The starting design was a 77-residue minibinder that rested its second and third helices against a helical patch of flavin reductase. All structures and outcomes here were computed rather than measured, so every effect on binding is a prediction.

Target sequence: MTTHGPVLPVWTCGGCNGPWPCATRRKELAAEFDGAPVSLALYMGSYLVSAAEDLTWVPAGLLHRRFLGWIR

Starting design: MRKYFKKMGDFSDELLRLAKKYGLSADEVIDMMLKELIRIKRKMKREARSAKDRRMIRDFLRFALINLLRMVEEVNN

Predicted starting complex, target first:
């Protein structure tokens, strides 16, 4: 069984090697939060802060869309 | 540690006012909010001495993220 967690400090997916959160992780999280988008946004927001500290060359708007933009 | 919640709130209010006055984009607002959030978080981590203090940092991050989300919505409308 493959977990789709972030590999720090590069923030790739440990399961599929694409950017984290990957499509699989997004589906898992959407199901776990059961239509609770504010809770999911706060959960992902904590990761956004950590990613901004690691990926200092990435514009903040791109990180925001990557971590939060997929949440309905 | 409660002083940092007020600092973040005041910063958010001022940034929103400036964003409306000067027409700042959501991307500019996100950048400024994240930078200030991270700056204050680092100060809080340096000052933290107890588990209570570390819980306050978690609560601060949640408070700051709520403000960020609200500001992005305001700027986009």
């Amino acid at each position: 069984m493959t977990t789709h967690g972030p590999v720090l400090p590069v923030w790739t997916c440990g399961g599929c090697n694409g950017p984290w959160p990957c499509a699989t992780r997004r589906k898992e999280l959407a199901a776990e939060f059961d239509g609770a988008p504010v809770s999911l946004a706060l959960y992902m927001g904590s990761y956004l802060v950590s990613a901004a500290e690691d990926l200092t060359w990435v514009p903040a708007g791109l990180l925001h869309r990557r971590f939060l933009g997929w949440i309905r | 540690m409660r002083k940092y919640f007020k600092k973040m709130g005041d910063f958010s209010d001022e940034l929103l006012r400036l964003a409306k006055k000067y027409g700042l984009s959501a991307d500019e607002v996100i950048d400024m909010m994240l930078k200030e959030l991270i700056r204050i978080k680092r100060k809080m981590k340096r000052e933290a001495r107890s588990a209570k203090d570390r819980r306050m940092i978690r609560d601060f991050l949640r408070f700051a993220l709520i403000n960020l989300l609200r500001m992005v919505e305001e700027v986009n409308n």

Along binder helix 2, I30 lay against target A60 and H64, D31 against A60, L34 against L48, L37 against V49, and I38 against A52 and E53. Salt bridges flanked this stretch, joining binder D27 to target R65 and binder K41 to target E53. From helix 3, binder L65 sat on target G45.

Step 1 substituted D to Q at position 27, where the aspartate had paired with target R65. The takeaway was that predicted binding deteriorated, and the starting design remained the working design. The variant could not be placed reliably on the target. Glutamine is polar but neutral, so losing the charge opposite the arginine was the likely cost.

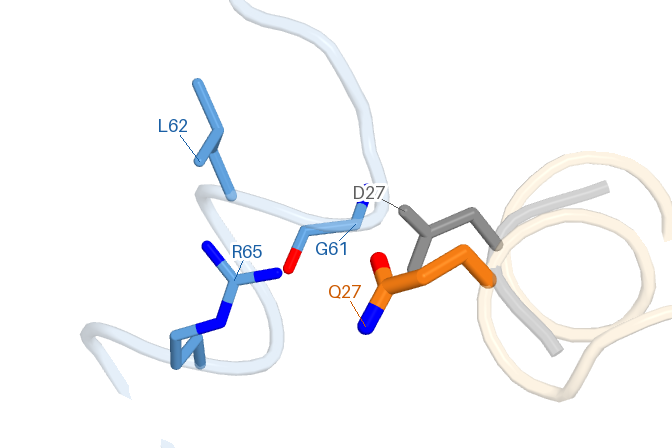
D to Q at position 27 near target G61, L62 and R65, with the old side chain gray, the new one orange and target residues blue. Dashes in these pictures mark polar contacts in a single prediction; only those that persist from model to model count as bonds in the text.

Step 2 substituted L to F at position 69 in helix 3, where the leucine had only grazed target A41 and L68. Against the target, this made for a far better predicted binder, which became the working design. F69 settled onto target A41, L42 and L68. The larger ring probably reached a nonpolar surface that leucine had left mostly uncovered.

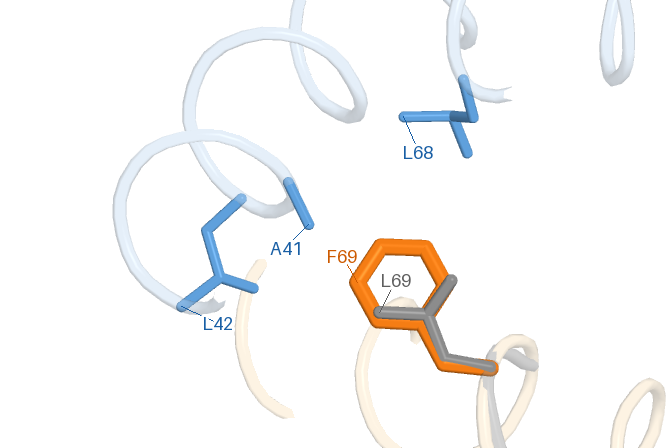
L to F at position 69, with target A41, L42 and L68.

Step 3 altered the binder by I to W at position 38, a helix 2 site resting on target A52 and E53. Its modeled grip was thereby greatly loosened, and I38 stayed. No dependable bound arrangement emerged, suggesting that the bulky indole did not fit a space suited to isoleucine.

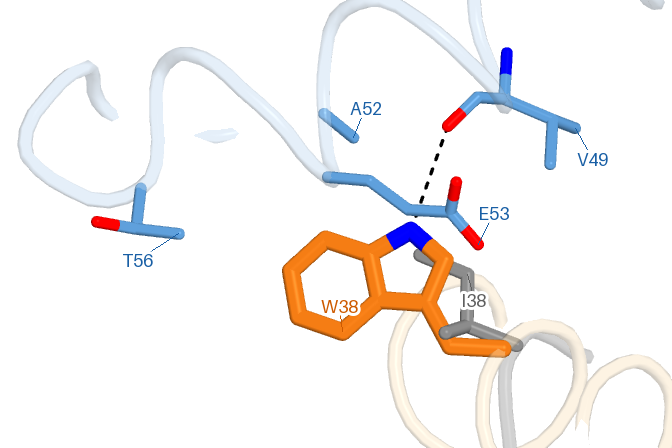
I to W at position 38, with target V49, A52, E53 and T56.

Step 4 substituted R to T at position 62 in helix 3, where the arginine had brushed target L42. Applied to this binder, the substitution was predicted to be about neutral, and it was not kept. T62 made fuller contact with target L42, but this apparently added little.

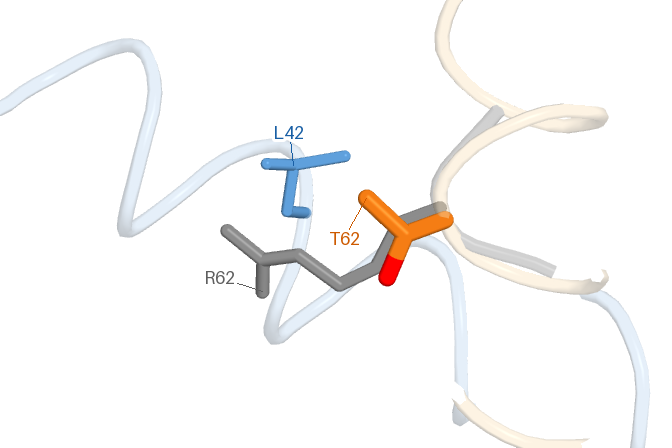
R to T at position 62, with target L42.

Step 5 substituted L to T at position 37 in helix 2, where the leucine had leaned on target V49. Predicted affinity came back essentially flat, leaving the working design unchanged. T37 still met target V49, perhaps because threonine's methyl group sufficed for that contact.

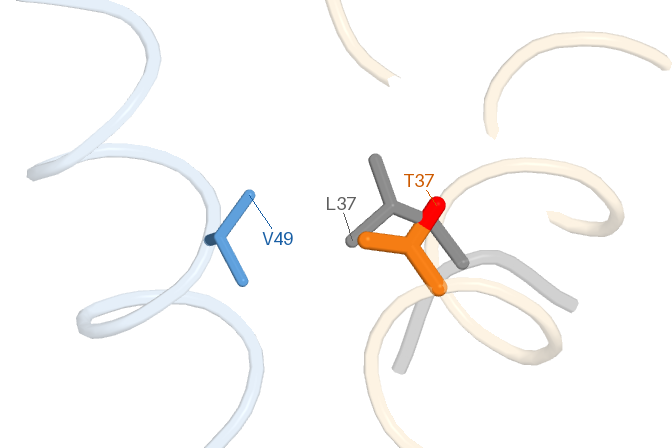
L to T at position 37, with target V49.

Step 6 substituted M to V at position 71, a helix 3 site with no persistent target contact. The upshot was that predicted binding improved, and V71 entered the working design. The valine also stayed off the target, but binder L61 now lay against target V49. A small shift in how helix 3 sat may have been responsible.

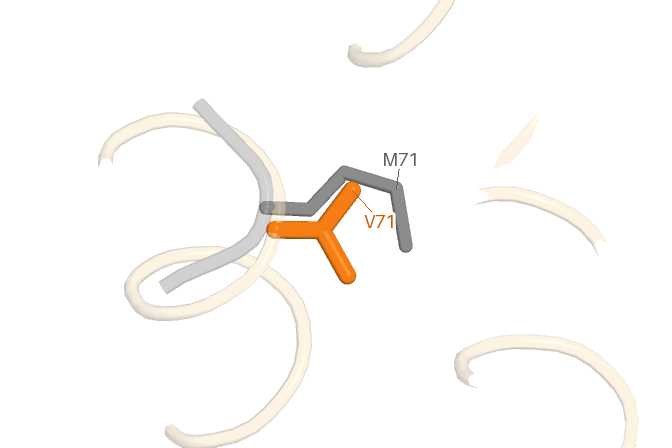
M to V at position 71, with no target residue near enough to draw.

Step 7 combined D to W at position 27, I to H at position 30 and D to N at position 31, all in helix 2. D27 had bridged to target R65, I30 had covered target A60 and H64, and D31 had met target A60. Together they made for a much worse predicted binder and were dropped. No trustworthy placement was found. Removing the charge pair and making a nonpolar contact polar could both have hurt, but their shares could not be separated.

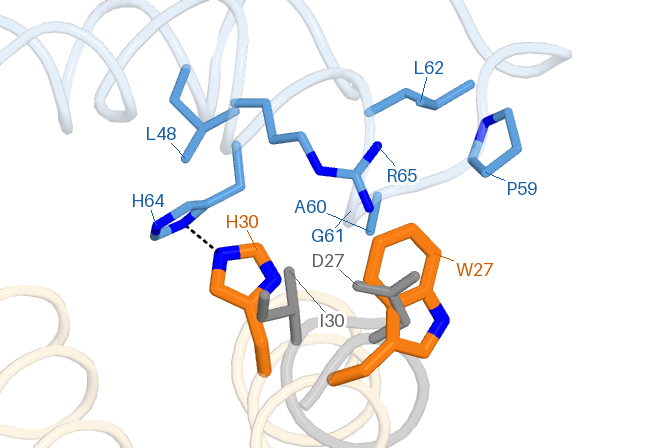
I to H at position 30 and D to W at position 27, with target L48, P59, A60, G61, L62, H64 and R65.

Step 8 altered the binder by L to I at position 18 in helix 1, R to K at position 49 in a loop, and F to L at position 69. Only F69 had steadily engaged the target, at A41, L42 and L68. The computed grip loosened sharply, and none was kept. L69 merely skimmed those residues, while I18 and K49 stayed clear. Binder I66 gained target L42, but binder R42 lost a salt bridge that the working design had made with target E53, and binder L61 left target V49. Given step 2, losing the ring was the likeliest cause.

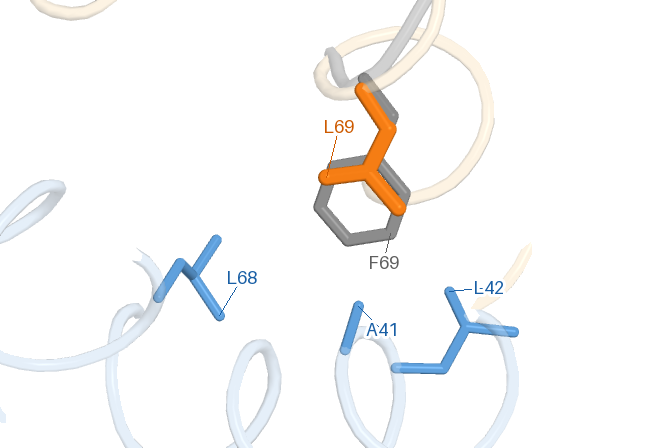
F to L at position 69, with target A41, L42 and L68.

Step 9 substituted L to I at position 37, opposite target V49. In this binder, the swap was predicted to be roughly neutral for binding, and L37 remained. I37 held the contact with target V49, although binder L61 lost its own. As with threonine, the site seemed tolerant of a different side-chain shape.

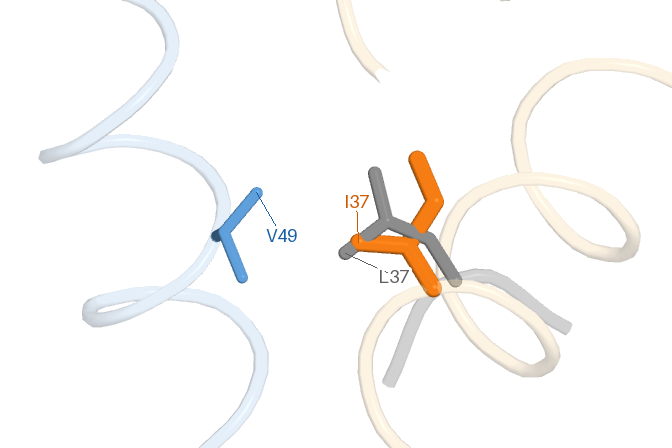
L to I at position 37, with target V49.

Step 10 substituted F to M at position 69, where the ring had covered target A41, L42 and L68. Predicted affinity was flagged as far down, so F69 stayed. M69 reached target A41 and L42 but not L68, and binder L61 came away from target V49. A flexible chain, though hydrophobic, was probably a poor replacement for a broad, rigid ring.

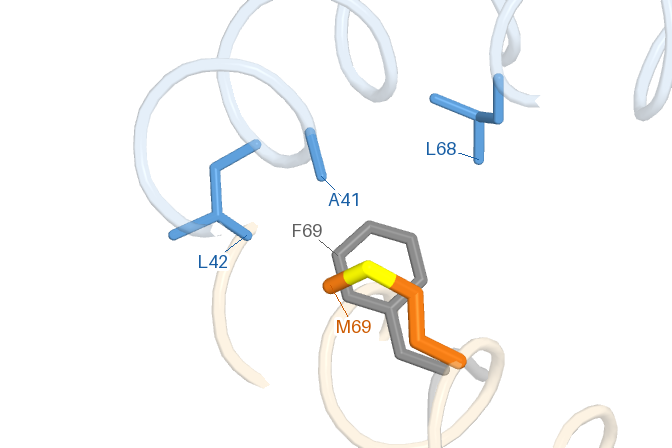
F to M at position 69, with target A41, L42 and L68.

Step 11 combined L to I at position 18, L to I at position 37 and F to L at position 69. L18 had been off the interface, L37 on target V49, and F69 on target A41, L42 and L68. The takeaway was weaker predicted binding, and the set was discarded. I18 stayed away, I37 kept its partner, and L69 made only glancing contact. Binder I66 picked up target L42, while binder L61 lost target V49. The missing ring was again the main suspect, since the position 37 substitution alone had changed little.

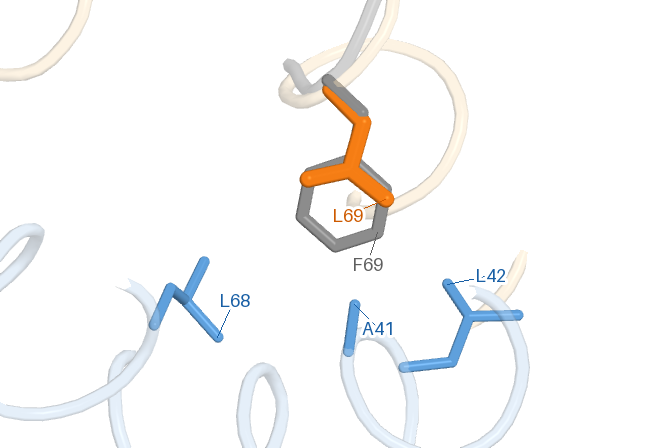
F to L at position 69, beside target A41, L42 and L68.

Step 12 substituted I to S at position 38, where the isoleucine had pressed on target A52 and E53. Against the target, this made for a far poorer predicted binder, and I38 was retained. S38 touched and hydrogen-bonded to target E53 but gave up A52. Binder L34 gained target V49, and binder R42 lost its bridge to target E53. The hydrogen bond apparently could not repay the lost nonpolar contact and charge pair.

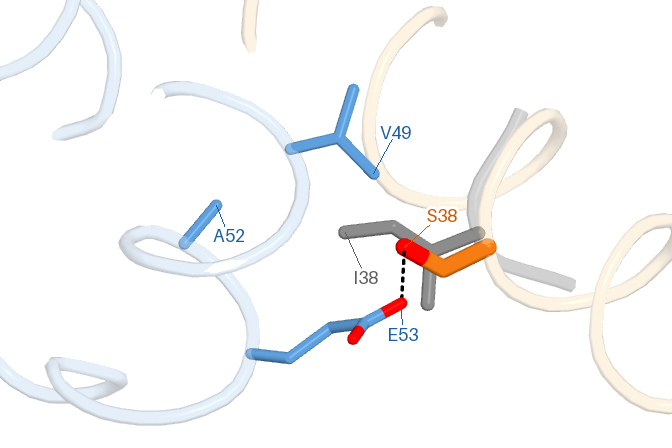
I to S at position 38, with target V49, A52 and E53.

Step 13 altered the binder by E to F at position 28 and L to I at position 37 in helix 2, plus N to Q at position 76 in helix 3. Only L37 had held a steady contact, with target V49. The modeled grip tightened, and all three joined the working design. I37 stayed on target V49, F28 and Q76 made no lasting target contact, and binder L65 gained target L42. Step 9 suggested that I37 alone was insufficient, but the contacts did not reveal which substitution mattered.

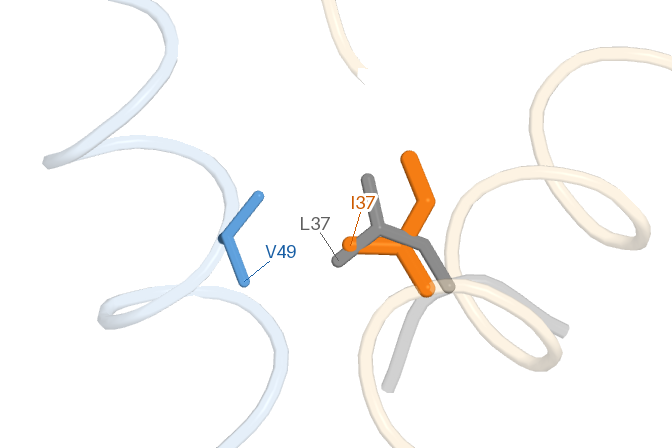
L to I at position 37, beside target V49.

Step 14 substituted L to W at position 34, where the leucine had met target L48 midway along the helix 2 contact face. Applied to this binder, it was predicted to be strongly detrimental to binding and was set aside. The variant had no reliable docked position. Tryptophan was probably too large for this central site.

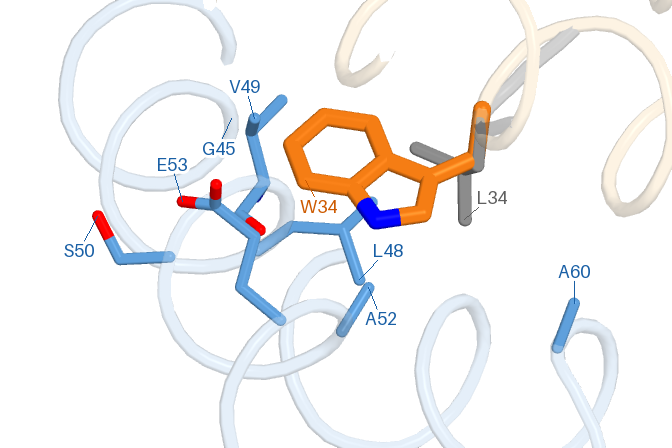
L to W at position 34, with the variant laid onto the earlier design's pose beside target G45, L48, V49, S50, A52, E53 and A60.

Step 15 substituted L to F at position 34, again replacing the partner of target L48. Computed affinity registered a steep drop, and L34 stayed. F34 touched target L48, A52 and A60, and binder K41 pressed against target E53, but binder L65 lost target L42. Despite its wider reach, the ring may have wedged the binder out of its close fit.

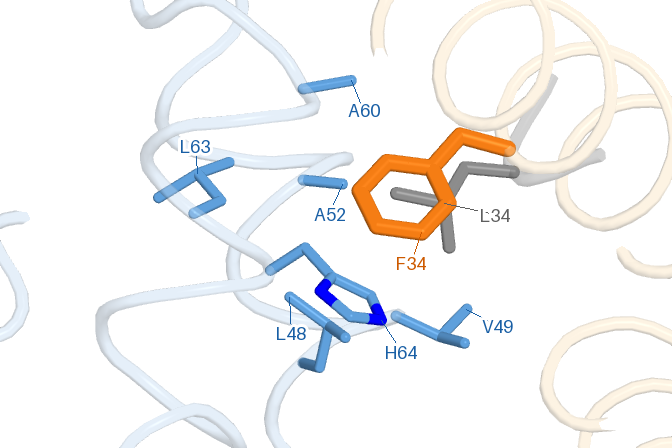
L to F at position 34, with target L48, V49, A52, A60, L63 and H64.

Step 16 combined N to L at position 67, F to L at position 69 and V to I at position 72, all in helix 3. In the working design, N67 had no steady partner, F69 lay on target A41 and L42, and V72 grazed target H64. The upshot was that predicted binding deteriorated badly, and none was carried forward. L67 stayed off the target, L69 met target A41 and L42, and I72 settled on target H64. Binder L65 exchanged target L42 for S46, and binder I30 lost target A60. Earlier steps pointed to the lost ring, though the other substitutions may have contributed.

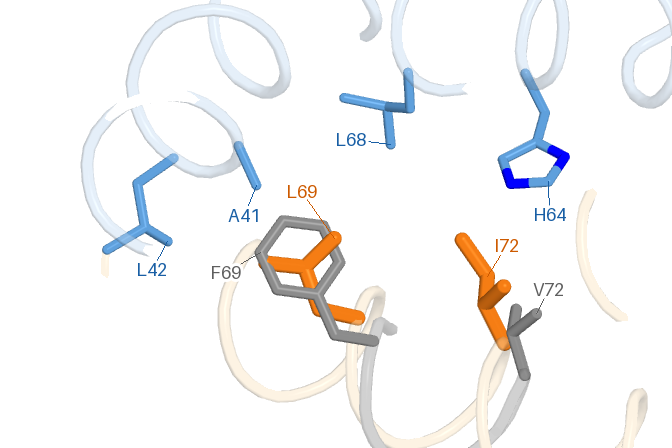
F to L at position 69 and V to I at position 72, with target A41, L42, H64 and L68.

Step 17 substituted L to Y at position 34, where the leucine had rested on target L48. This made for a much worse predicted binder, and the working design stood. Y34 contacted target L48, V49 and H64 and hydrogen-bonded to H64. Aromatic bulk here seemed to cost more than the added interactions returned.

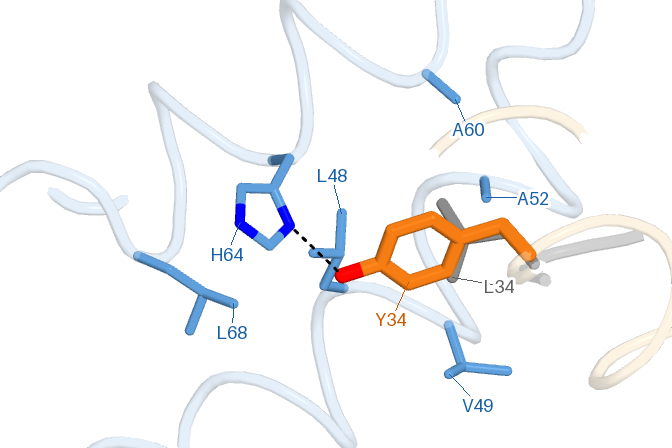
L to Y at position 34, with target L48, V49, A52, A60, H64 and L68.

The best design overall was the one from step 13, predicted to bind far better than the start. It carried E to F at position 28, L to I at position 37, L to F at position 69, M to V at position 71 and N to Q at position 76, and its interface was modeled with confidence.

Final design: MRKYFKKMGDFSDELLRLAKKYGLSADFVIDMMLKEIIRIKRKMKREARSAKDRRMIRDFLRFALINLFRVVEEVQN

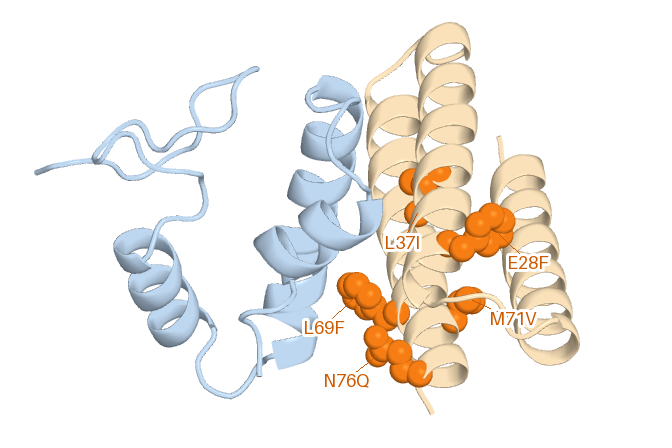
The whole final complex, with the target pale blue, the binder pale orange and side chains that differ from the start as orange spheres.

For this target, the predictions favored a closely fitted nonpolar face with complementary charges at its ends. On helix 2, that meant medium-sized aliphatic side chains: binder L34 on target L48, I38 on target A52 and E53, and I30 on target A60 and H64, though I30 was never varied alone. Acidic D27 faced target R65, while basic K41 and R42 faced target E53. On helix 3, binder L65 covered target L42 and G45, and position 69 did best with a phenyl ring over target A41 and L42. Binder position 37 accepted leucine, isoleucine or threonine, and valine at position 71 appeared to help indirectly.

The predictions argued against aromatic residues at binder position 34, tryptophan or serine at 38, leucine or methionine at 69, and removing the negative charge at 27. They favored a side chain sized to its site over one that simply touched more of the target or added a hydrogen bond.